The starting design was a 124-residue nanobody modelled against TsaE, a tRNA threonylcarbamoyladenosine biosynthesis protein from Candidatus Pelagibacteraceae. It sat with its CDR3 loop along the target's N-terminal strand and its CDR2 loop at that strand's far end. All structures and effects of edits were inferred from computational predictions, and none was measured.

Target sequence: MSFSFTVKHEDELFEITNKLAPTLKNQNIIFIEGGVGAGKTTFIRYLLETLAKSNQSKFIFQGSPTYQRENQYYFNQLNCVHFDFYQVEDSPGIDLEDYIIDHCLFIEWPLNSLKKRYQQEALFIKVKTENNYRTIEMHSENLQWLHQIQ

Starting design: QVQLQESGGGLVQPGSSLRLSCAASGFTFDDYAMHWVRQAPGKGPEWVSSIDSASDIINYATSVKGRFSISRDNPSKTLYLQMNSLRPEDSAVYYCARGDKILMIYSNGNYPYRGQGTQVTVSS

Folding the sequences together gives this model.
Amino acid sequence: MSFSFTVKHEDELFEITNKLAPTLKNQNIIFIEGGVGAGKTTFIRYLLETLAKSNQSKFIFQGSPTYQRENQYYFNQLNCVHFDFYQVEDSPGIDLEDYIIDHCLFIEWPLNSLKKRYQQEALFIKVKTENNYRTIEMHSENLQWLHQIQ
Amino acid sequence: QVQLQESGGGLVQPGSSLRLSCAASGFTFDDYAMHWVRQAPGKGPEWVSSIDSASDIINYATSVKGRFSISRDNPSKTLYLQMNSLRPEDSAVYYCARGDKILMIYSNGNYPYRGQGTQVTVSS
């Protein structure tokens, strides 16, 4: 099961982040894929802004982190962490279990090993830009989660 | 309350054309994306085509691309589907569906606001 949406203006991203944000909980994993400049980091910023607003929390977006630095955000009991593995070589030694236990993970440029390991539980988001429109496609083997987003 | 009424179906031979219409009421038609969904006997719903509120973004399922054309007339609150080069596998009940204010496509065709449908039968 999958769905997609296409936005003409950046602020329309709130229409989907307002649907996604209430479903998020610790131990969730979201892989965000797309080319350079496709809008992955922008989508994450809008999602975090939605979470901050709904939890009456202050929020300063820290941009996209490098592999060696993660950005963490706390919204009451929801603990978010943002990774970016751009240009990071895939390795069996890369392990996120310590974060997954207590965090909701947003991962840009996900490594193939991580996608395989968490295939059945993760939400996969693909971001594309065509003709000045941005298309966000979502799919998951976790069908209950994907249904909740609707 | 949202009301959608499809019309224009019928029994036709392969290669024929049909034009489906959907009259909408009970909501601000101009603000919403609209969709066509079809359901053949014994199958789940199948997304066919979508159009955003301003007709700027139009999408088709691979199975109908190049043969079907979606359009809307916002003043008359009417959605259309022009179906050309019809094939037996196009036989289904066709439903008009109201989407969200942005264009959101569900691959399984499961839209909560849809009409009663209109039957299209393509028989060789």

Numbering here is sequential along each chain and follows no antibody scheme. In CDR3, Leu103, Ile105 and Ser107 made backbone hydrogen bonds with target Thr6, Ser4 and Ser2, respectively. Binder Ile102, Met104 and Tyr106 lay against the surface around target Phe3 and Phe5, and binder Asp100 formed a salt bridge with target Lys19. In CDR2, Asp52 and Asp56 paired with target Lys8, with Ile57 packed alongside. This design was the first incumbent, the running best on which edits were made.

Against the incumbent, the S107K variant lost heavily on predicted affinity. Binder Ser107 had hydrogen bonded to both the backbone and the side chain of target Ser2, whereas the lysine variant could not be placed reliably. A small hydroxyl can bond close to a paired strand, which a long, charged side chain probably could not imitate.

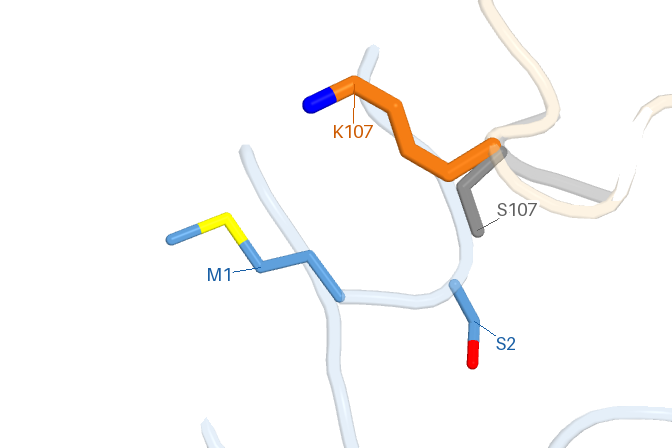
S107K beside target Met1 and Ser2, with the old side chain in gray, the new one in orange and target residues in blue. Each close-up shows one of several predicted models, with close polar atoms joined by dashes; the discussion ignores those that don't recur across predictions.

The short version for I102N: likely worse binding. Binder Ile102 had rested on target Phe5 and on Glu12 and Glu15 of the neighboring helix. With asparagine the docking became uncertain, suggesting that this spot needed nonpolar packing despite the charges nearby.

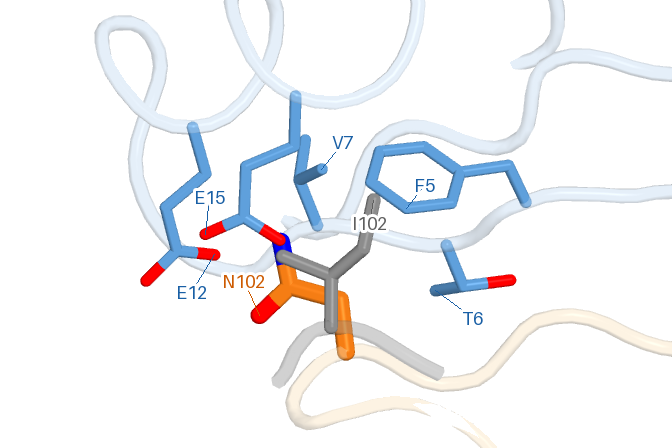
I102N with target Phe5, Glu12 and Glu15.

With I57A, the binder was expected to bind the target much less readily. Its Ile57 had reached target Thr6, Lys8 and Tyr133, and no dependable complex emerged without it. A methyl group was presumably too short to span those residues.

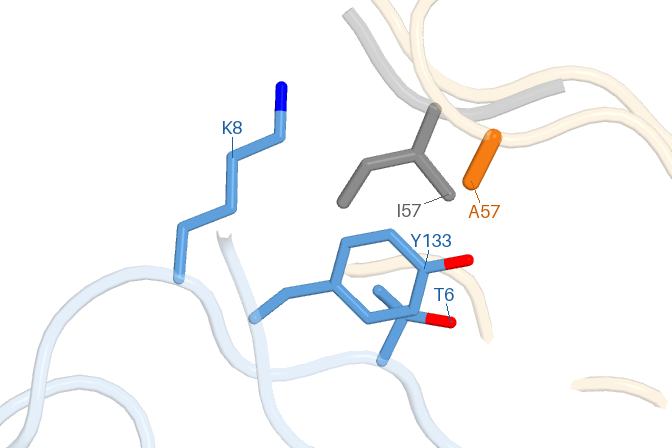
I57A with target Thr6, Lys8 and Tyr133.

After D56Y, the binder was predicted to bind far more loosely. Its Asp56 had both leaned on target Lys8 and formed a salt bridge with it. Tyrosine removed the charge and added a bulky ring, and either change could account for the variant's unsettled position.

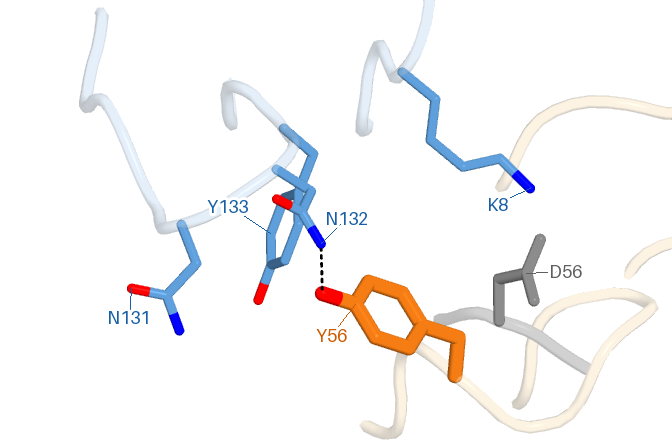
D56Y near target Lys8, Asn131, Asn132 and Tyr133.

The I105Y substitution sharply reduced modelled affinity for the target. Binder Ile105 had contacted target Ser4 through a backbone hydrogen bond, which tyrosine could in principle also make. The contacts therefore did not explain why the variant lacked a convincing fit.

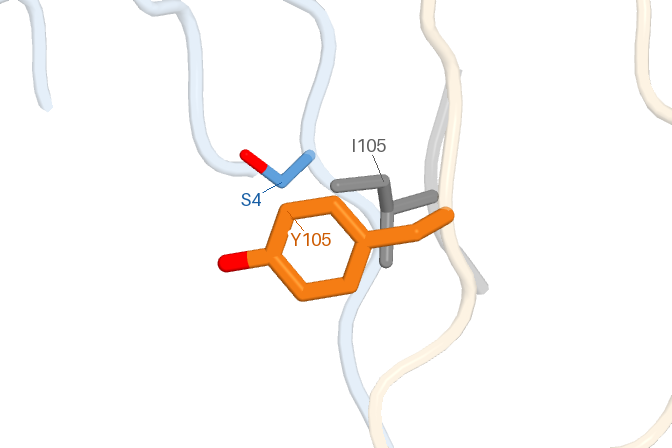
I105Y opposite target Ser4.

Against the incumbent, the I105S variant lost on computed affinity, though less severely than the tyrosine variant. Its placement along target Ser4 was also unreliable. Since a larger and a smaller residue both fell short, isoleucine's branched, nonpolar shape may have supported the conformation of CDR3 itself.

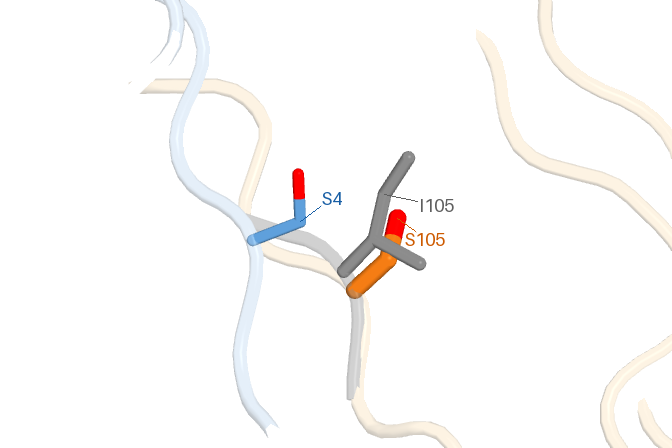
I105S opposite target Ser4.

For M104W, the prediction in brief was worse binding. Binder Met104 had lain against target Phe5 on the strand and Lys19 on the helix, but tryptophan left the arrangement in doubt. Its rigid rings may have been too large for a space that flexible methionine could follow.

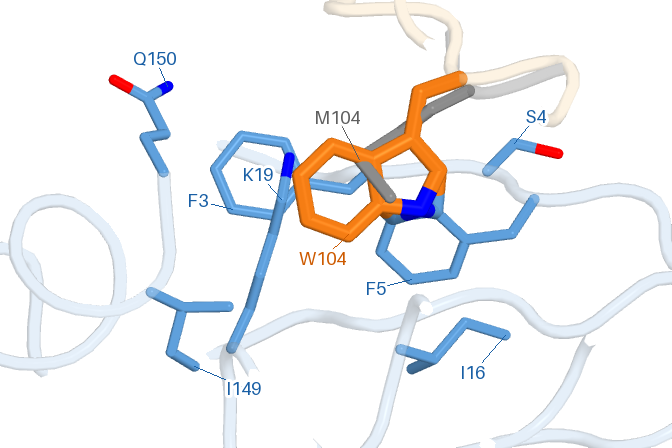
M104W among target Phe3, Phe5, Ile16 and Lys19.

Carrying I102Y, the binder was modelled as binding far less readily. The packing of its Ile102 on target Phe5, Glu12 and Glu15 gave way to a poorly defined complex. Read with the asparagine result, this suggested a site suited to a compact hydrophobic side chain, where tyrosine was too bulky.

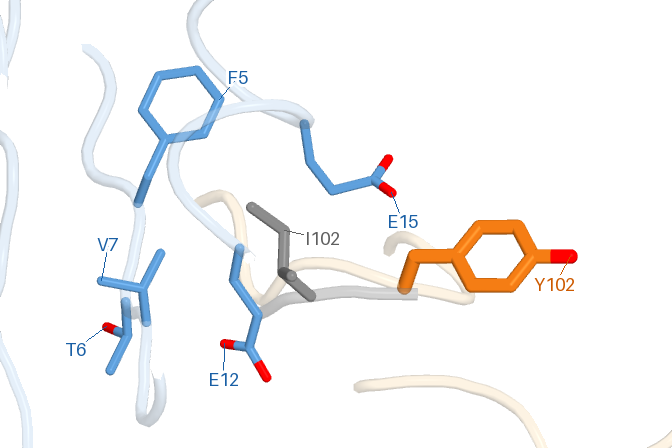
I102Y with target Phe5, Glu12 and Glu15.

After N108D, the binder was expected to bind about as before. Its Asn108 had only grazed target Met1, and aspartate settled against that residue. The closer contact brought no evident advantage, so the edit was not carried forward.

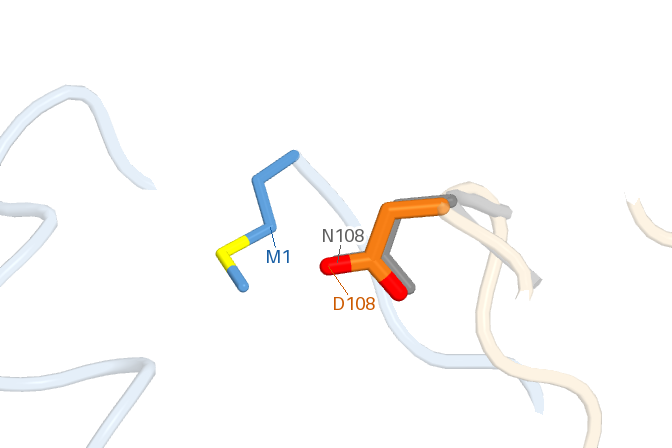
N108D beside target Met1.

The L103Y substitution greatly lowered predicted affinity. Binder Leu103 had packed against target Thr6 while pairing with its backbone, and the variant found no trustworthy position. The larger ring may have disturbed the close approach that strand pairing requires.

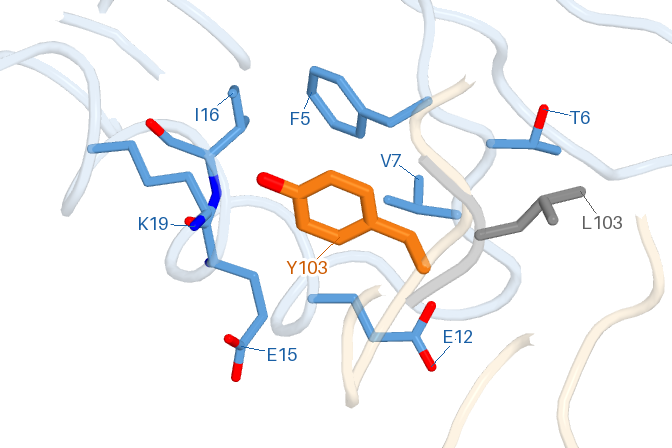
L103Y, laid onto the earlier design's pose, with target Phe5, Thr6, Val7 and nearby helix residues.

Against the incumbent, the A54G variant roughly tied on computed affinity. Binder Ala54 had just brushed target Lys8, and glycine kept no steady contact, while binder Asn108 came to rest on target Met1. The alanine methyl apparently contributed little, and the starting design remained the incumbent.

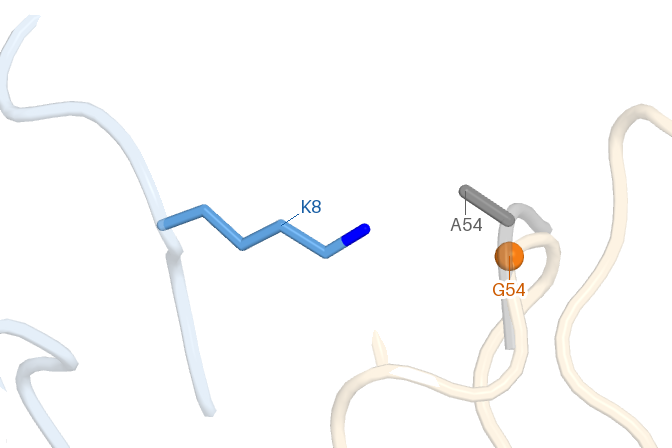
A54G near target Lys8.

The short version for M104F: likely much worse binding. Methionine's fit against target Phe5 and Lys19 was replaced by an uncertain docking. Phenylalanine is hydrophobic too, so this result, like that for tryptophan, pointed to shape and flexibility. Size alone was a poor explanation, because the smaller aromatic fared worse.

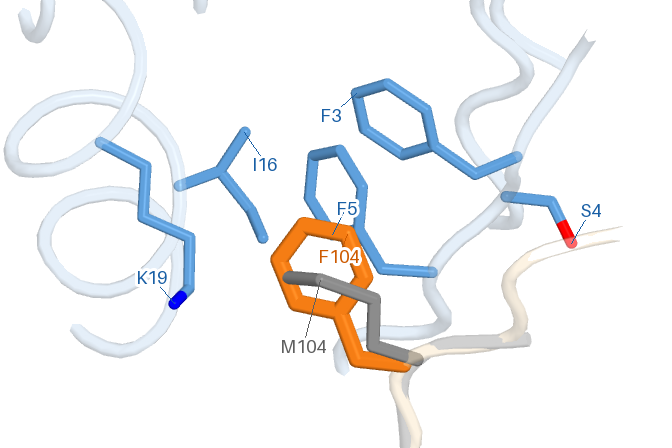
M104F among target Phe3, Phe5, Ile16 and Lys19.

With M104D, the binder was predicted to engage the target much less readily. Aspartate might seem a natural partner for target Lys19, but no reliable complex formed. Methionine had also covered target Phe5, and burying a short, charged group there was probably costly. Together, the variants at this position suggested a need for both nonpolar character and flexibility.

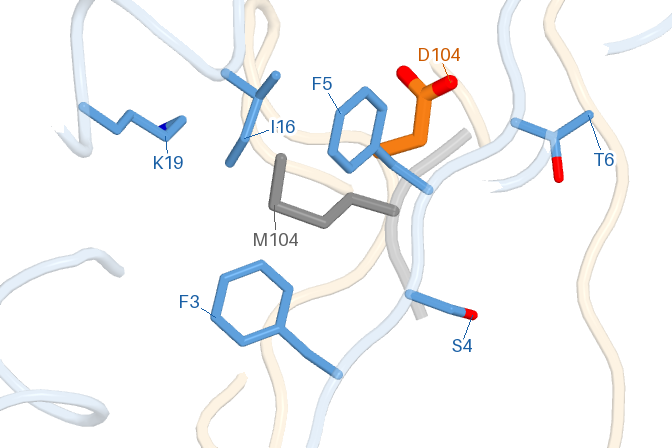
M104D, laid onto the earlier design's pose, with target Phe3, Phe5, Ile16 and Lys19.

After A54D, the binder was predicted to bind far more tightly. Where alanine had scarcely reached target Lys8, Asp54 formed a salt bridge, joining binder Asp52 and Asp56 around the same positive charge. That pairing was the likeliest source of the gain, and it fit the neutral result for glycine, which supplied no charge. Elsewhere, binder Tyr106 gained contact with target Phe5, and binder Asn108 met target Met1 and hydrogen bonded to target Gln150, while binder Ser107 lost a hydrogen bond to target Ser2. This variant became the incumbent.

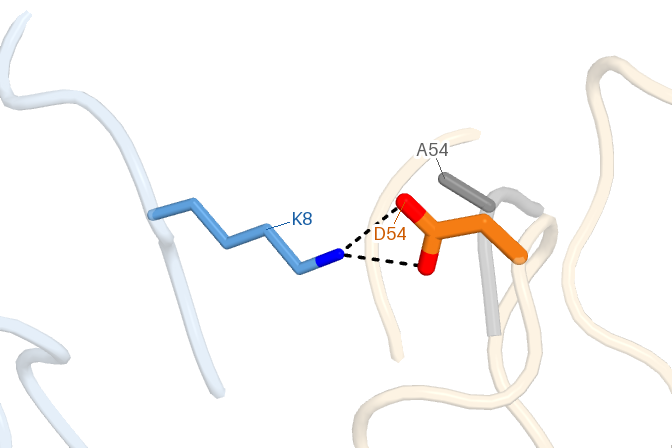
A54D near target Lys8.

The Y106I substitution, made with A54D retained, enhanced predicted affinity for the target. Binder Tyr106 had touched target Phe3, Phe5 and Gln150, and isoleucine kept Phe3 and Gln150. Relative to the incumbent, binder Asp100 gained a salt bridge with target Lys19, and binder Ile102 and Met104 gained packing on target Phe5 and Phe3, respectively. Binder Met104 lost contact with target Glu15, and binder Asn108 lost its hydrogen bond to target Gln150. The smaller, branched residue may have let its neighbors seat better along the strand. This edit was also kept.

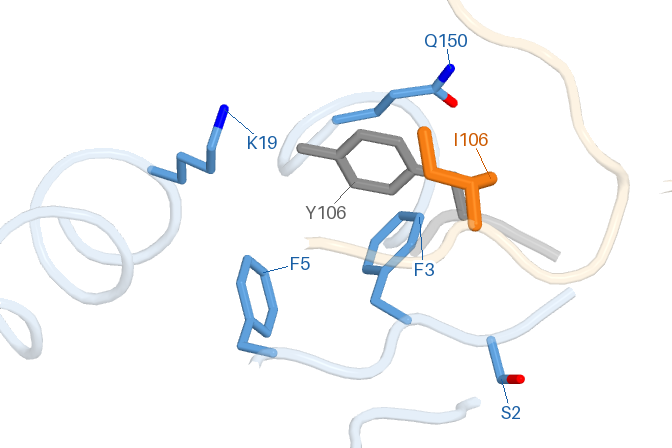
Y106I with target Phe3, Phe5, Lys19 and Gln150.

The best design overall thus carried A54D and Y106I. It ranked far above the start, with a confidently predicted interface.

Final design: QVQLQESGGGLVQPGSSLRLSCAASGFTFDDYAMHWVRQAPGKGPEWVSSIDSDSDIINYATSVKGRFSISRDNPSKTLYLQMNSLRPEDSAVYYCARGDKILMIISNGNYPYRGQGTQVTVSS

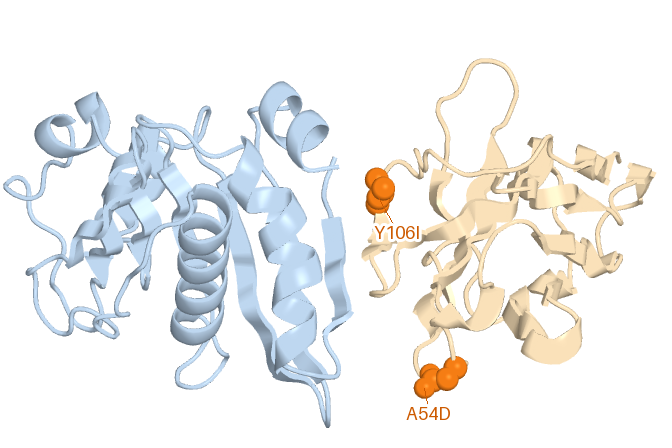
The whole final complex, with the target in pale blue, the binder in pale orange and the side chains changed by A54D and Y106I as orange spheres.

For this target, the predictions favored a CDR3 whose backbone paired with target Ser2, Ser4 and Thr6 through binder positions 107, 105 and 103. Along that stretch they preferred a small hydroxyl at 107, branched aliphatic side chains at 102, 103, 105 and 106, and flexible methionine at 104, with binder Asp100 meeting target Lys19. In CDR2 they favored acidic residues at 52, 54 and 56 around target Lys8, backed by the nonpolar bulk of binder Ile57. They argued against the aromatic replacements tried at binder positions 56 and 102 through 105, polar or charged replacements at 102, 104 and 105, lysine at 107, and trimming the side chain at 57.